Mutating a nanobody against the ribonuclease P protein component

The target is the ribonuclease P protein component from Prochlorococcus marinus.

Target sequence: MVLPKHMRLKGHRCFDFIYKEGSRFYSSSMVLRVTDANKKPQVKGKQSKTRHSIKCAISISNKVSKKSVTRNKLRRLFHHHLSLRLSNMACDNEIWAFISLKPSCMKNPDSTLLKECDKLLTKAGITK

Starting nanobody, numbered sequentially rather than by an antibody scheme: DVQLVESGGGSVQAGGSLRLSCAASGKTSRIWMMGWFRQAPGKEREGVAAGLTRNGITYYADSVKGRFTVSLDNAENTVYLQMNSLKPEDTALYYCAAAFLVSDNPLDPSKYKYWGQGTQVTVSS

All structures and binding effects here are computational predictions, not experimental measurements.

The first mutant changes the binder's R to E at position 54 in CDR2 and D to N at position 104 in CDR3. R54 grazes target M89, C91, G125, I126 and K128, while D104 rests on target F25. Predicted binding strength seems far lower than for the starting sequence, which remains the parent. No reliable bound arrangement emerges, so contacts cannot tell us which mutation is responsible.

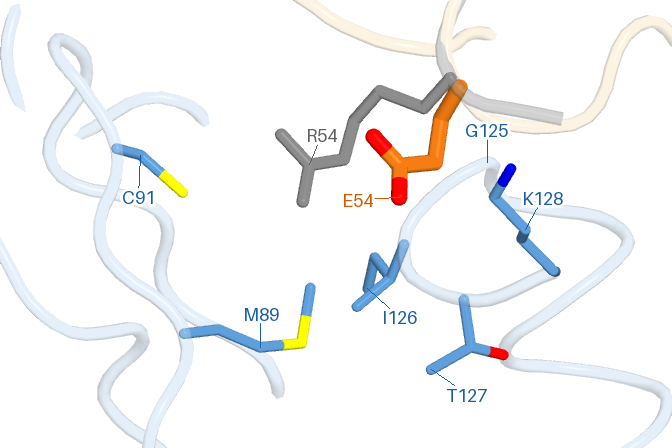
R to E at position 54, laid onto the parent's pose near target C91, G125 and K128, with the old side chain gray, the new one orange and target residues blue. In every panel, a dashed line is a polar contact in that particular model; a bond that most other predictions lack is treated as absent in the text.

Next comes S to A at position 103 in CDR3, where serine only brushes target S23 and F25. Given this mutation, the mutant is expected to roughly equal the parent sequence in binding, and it is not kept. Alanine makes the same faint contacts, although binder D104 leaves F25. The hydroxyl probably contributes little.

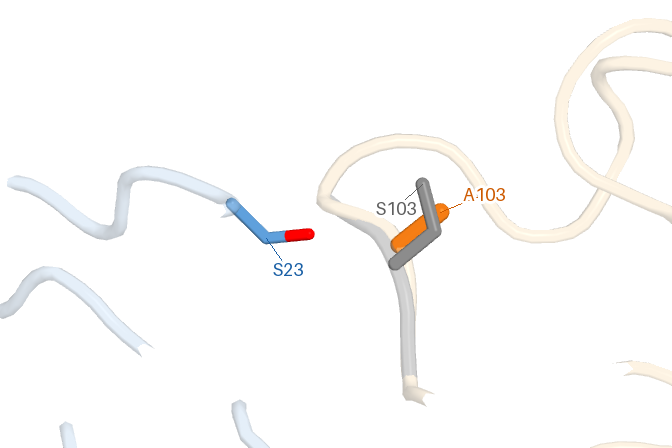
S to A at position 103, beside target S23.

Another mutant pairs S to D at position 29 in CDR1 with Y to H at position 59 in CDR2. S29 hydrogen-bonds to target D92, and Y59 grazes target K123. This mutant is predicted to bind more weakly than the parent sequence. D29 now sits against D92, and H59 has no lasting contact. Repulsion between the carboxylates is a likely cause, though the two mutations are not separated.

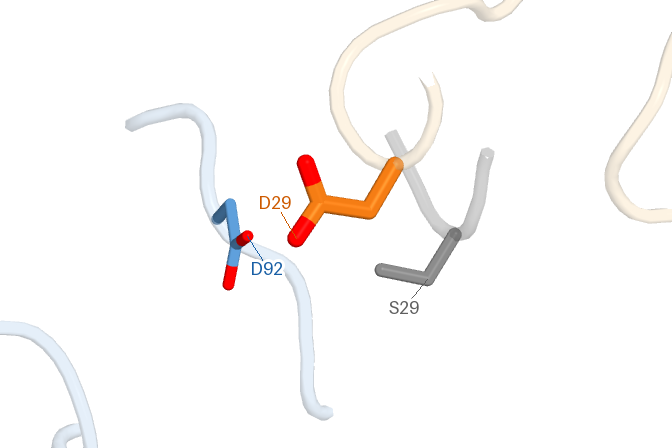
S to D at position 29, beside target D92.

Back at the serine bordering target S23 and F25, consider S to R at position 103. Modelled binding seems weaker than for the parent sequence. Arginine lies against S23 and near target R24, while binder S29 and R30 lose hydrogen bonds to target D92 and N93. Since alanine is tolerated, added bulk or like-charge repulsion is the likely problem.

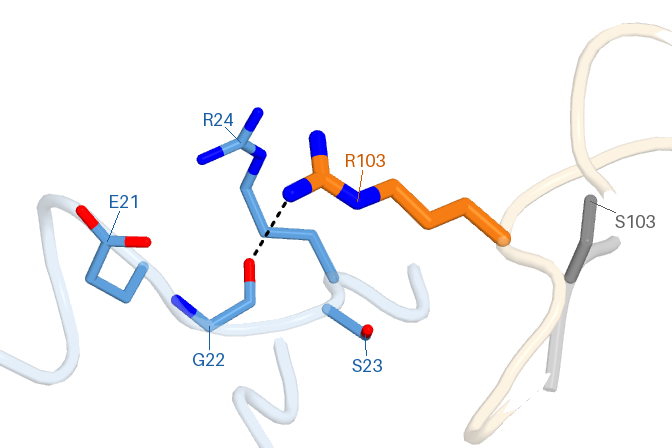
S to R at position 103 near target S23 and R24, with the old binder laid onto the new pose.

Now take N to S at position 55 in CDR2. The asparagine hydrogen-bonds to the backbone of target T122 and T127 and leans on K128. With serine, the mutant is expected to fall far short of the parent sequence in binding. It has no dependable pose, but serine may be too short to bridge those backbone groups.

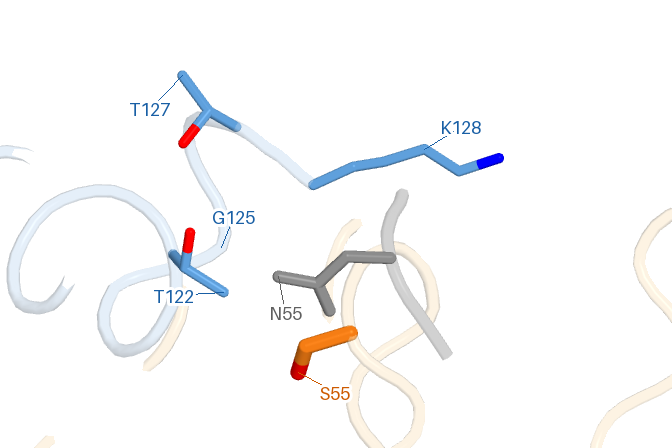
N to S at position 55, with target T122, G125, T127 and K128.

T to I at position 28 alters a CDR1 residue with no persistent target contact. The mutant is predicted to bind more strongly than the parent sequence, and it becomes the new parent. Isoleucine makes no steady contact either, but binder R54 gains hydrogen bonds to the backbone of target G125 and I126. The effect may be indirect, as local contacts do not explain it.

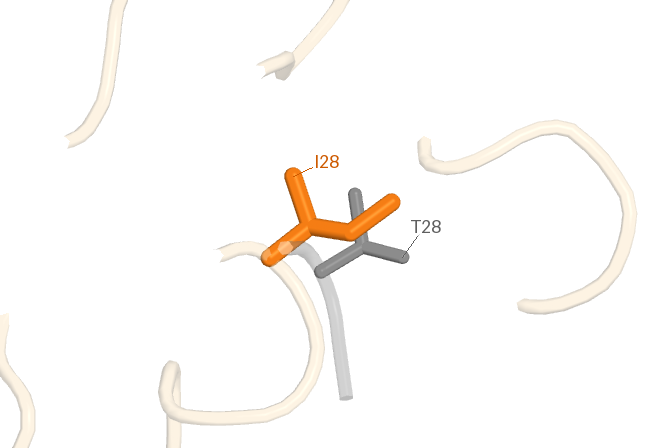
T to I at position 28, with no target residue close enough to draw.

The next mutant combines V to P at position 102 with S to A at position 103. V102 makes a backbone hydrogen bond to target S23 and touches F25 and A124, while S103 skims S23 and F25. Predicted binding strength seems higher than for the parent sequence, so both mutations join I28 in the parent.

Proline keeps the hydrogen bond and nestles against target S23, F25, V34 and A124, while alanine just brushes F25. CDR1 also shifts: binder W32 gains target V34 and T35, and hydrogen bonds to target D92 and N93 disappear. Because A103 alone made little difference earlier, proline probably drives the gain, perhaps by stiffening the loop against a largely nonpolar patch.

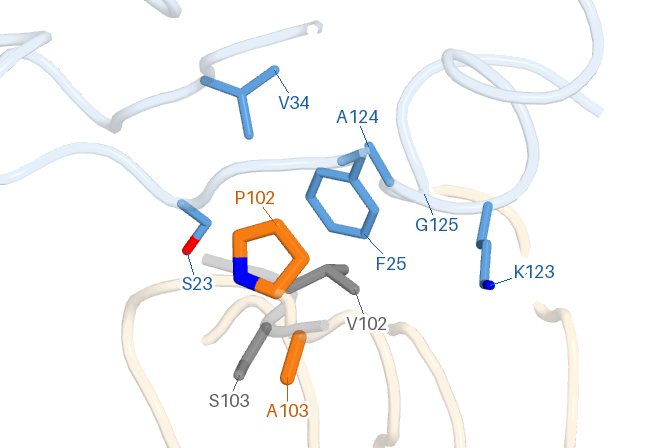
V to P at position 102 and S to A at position 103, with target S23, F25, V34 and A124.

R to T at position 30 comes together with Y to P at position 59. In the current parent, R30 forms a salt bridge with target D36 and rests on N38, while Y59 grazes target K123. Given these mutations, binding is expected to fall well below that of the parent sequence. Threonine scarcely reaches D36, proline makes no steady contact, and binder R54 loses its own salt bridge to D36. Lost charge pairing could explain this, as could backbone strain from proline.

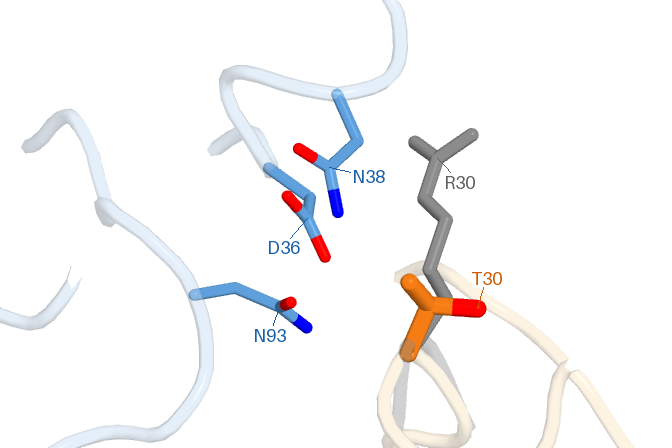
R to T at position 30, with target D36, N38 and N93.

Another pairing is N to S at position 55 with L to Y at position 101. N55 bonds to the backbone of target T122 and T127, and L101 lies against target T35. The mutant is predicted to bind much more weakly than the parent sequence. Serine loses both hydrogen bonds, while tyrosine settles on target D36 and K39. The earlier serine mutant suggests that S55 could account for the drop, leaving tyrosine's effect unknown.

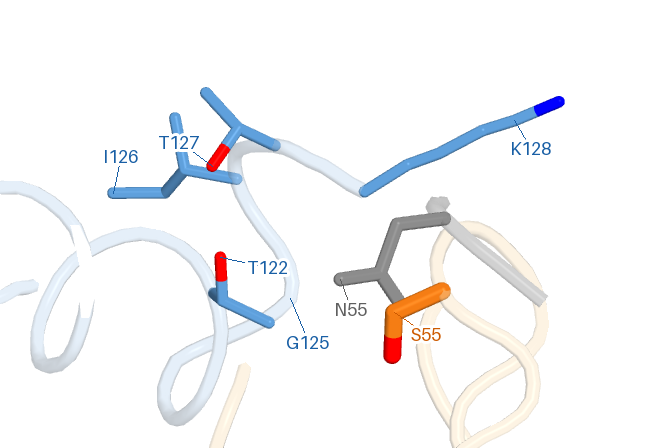
N to S at position 55, with target T122 and G125 through K128.

L to K at position 101 replaces the leucine on target T35 with a charged side chain. Computed binding strength seems about level with the parent sequence, which keeps leucine. Lysine reaches target E21, forming a salt bridge and a hydrogen bond to its backbone. These may simply offset the lost packing and the cost of taking charges out of water.

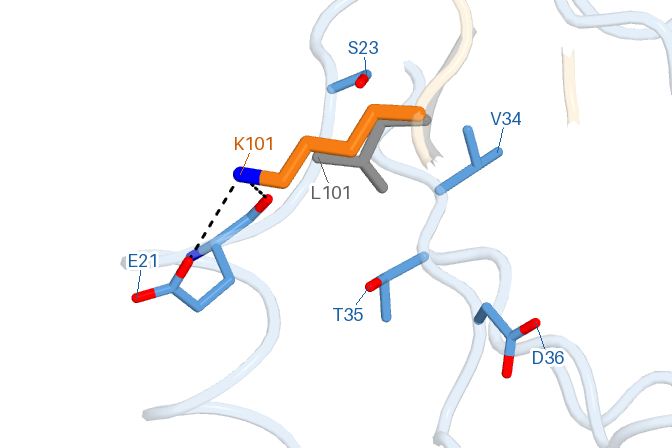
L to K at position 101, with target E21, S23 and T35.

Now consider W to Y at position 32 with P to M at position 102. W32 covers target V34, T35, D36 and I95 and hydrogen-bonds to the backbone of A124, while P102 sits among target S23, F25, V34 and A124. This mutant is expected to bind far less well than the parent sequence. No trustworthy pose is found. A smaller aromatic ring and a more flexible loop could each disrupt the shared patch.

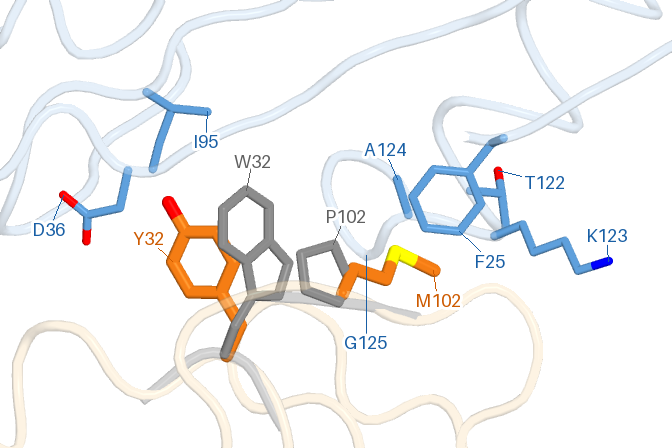
W to Y at position 32 and P to M at position 102, laid onto the parent's pose near target F25, I95 and A124.

R to H at position 54 and D to Y at position 104 replace residues that form salt bridges with target D36 and K123, respectively. The mutant is predicted to show much weaker binding than the parent sequence. Histidine only skims target N93, I95 and G125, while tyrosine contacts target F25 and K123, with a backbone hydrogen bond to the latter. The new packing apparently cannot replace the charge pairs.

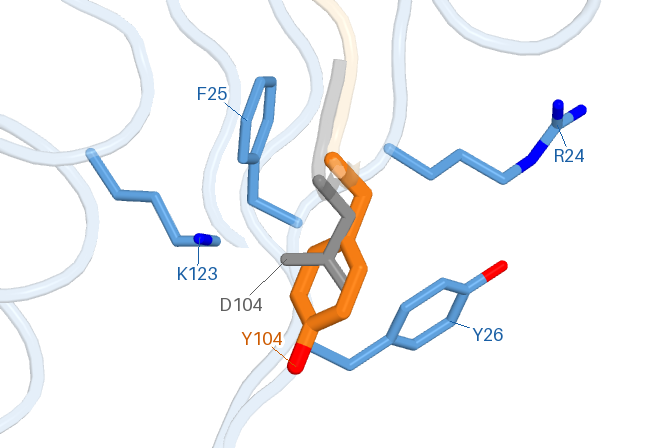
D to Y at position 104, with target F25 and K123.

L to T at position 101 changes the binder leucine that rests on target T35. Predicted binding strength seems lower than for the parent sequence. Threonine only grazes target S23, and binder R54 trades its salt bridge with target D36 for contact with I95. Since leucine and lysine both serve here, threonine may lack the reach.

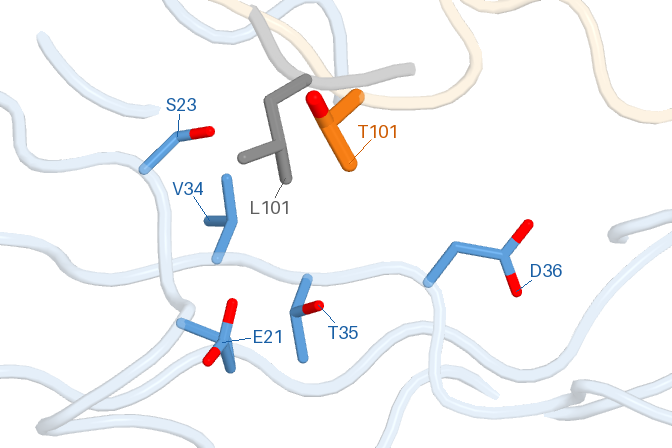
L to T at position 101, with target S23, T35 and D36.

R to T at position 30 and R to S at position 54 change both arginines paired with target D36. Given these mutations, the mutant is expected to fall far short of the parent sequence in binding. Its placement on the target is uncertain, but neither small, neutral side chain can form a salt bridge, which is a plausible cause.

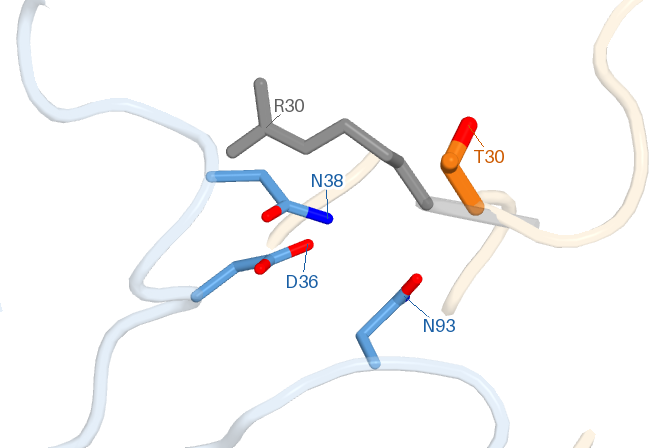
R to T at position 30, near target D36, N38 and N93.

The same partners of target D36 are changed by R to A at position 30 and R to G at position 54. Modelled binding seems far weaker than for the parent sequence. A30 hardly reaches target D36 and N93, and G54 just brushes target G125. This again points to the salt bridges, without showing which matters more.

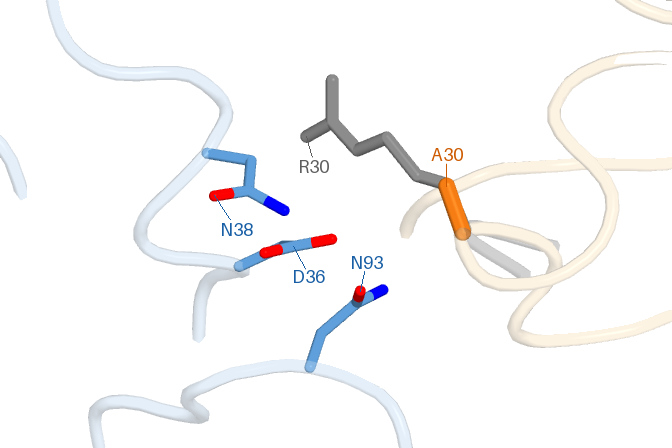
R to A at position 30, with target D36, N38 and N93.

N to S at position 55 returns alone in the current parent, where asparagine bonds to the backbone of target T122 and T127 and touches G125, T127 and K128. The mutant is predicted to bind far more weakly than the parent sequence. Serine retains only G125, and binder W32 loses target T35 and D36. The amide probably anchors the neighbouring interface too.

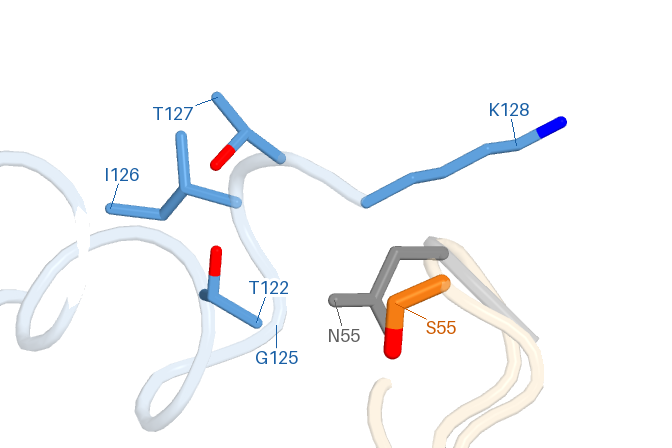
N to S at position 55, near target T122, G125, T127 and K128.

The best design carries I28, P102 and A103. It is predicted to bind far better than the starting nanobody, with a confidently modelled interface.

Final sequence: DVQLVESGGGSVQAGGSLRLSCAASGKISRIWMMGWFRQAPGKEREGVAAGLTRNGITYYADSVKGRFTVSLDNAENTVYLQMNSLKPEDTALYYCAAAFLPADNPLDPSKYKYWGQGTQVTVSS

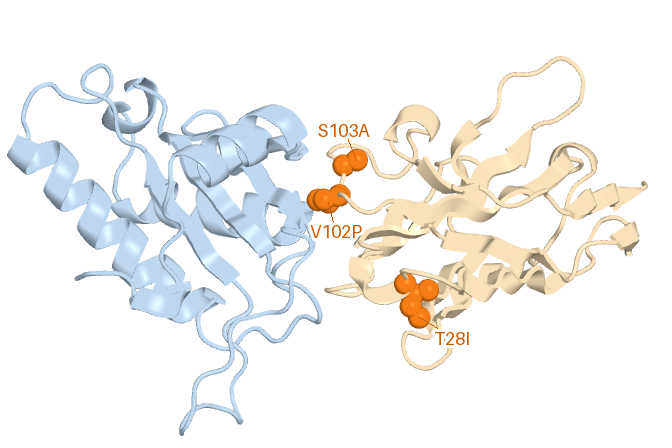
The whole final complex, with the target pale blue, the binder pale orange and side chains that differ from the start as orange spheres.

The predictions favor a binder with asparagine at position 55, holding the target backbone at T122 and T127. They also favor arginines at 30 and 54 facing target D36, and aspartate at 104 facing target K123, although these were changed only in double mutants. For packing, they favor tryptophan at 32 and proline at 102 around target V34 and A124, again on evidence from double mutants. Position 101 suits a longer side chain such as leucine or lysine, 103 a small one, and 28 isoleucine, for unclear reasons. The predictions argue against serine at 55, threonine at 101, arginine at 103 beside target R24 and, less certainly, aspartate at 29 beside target D92.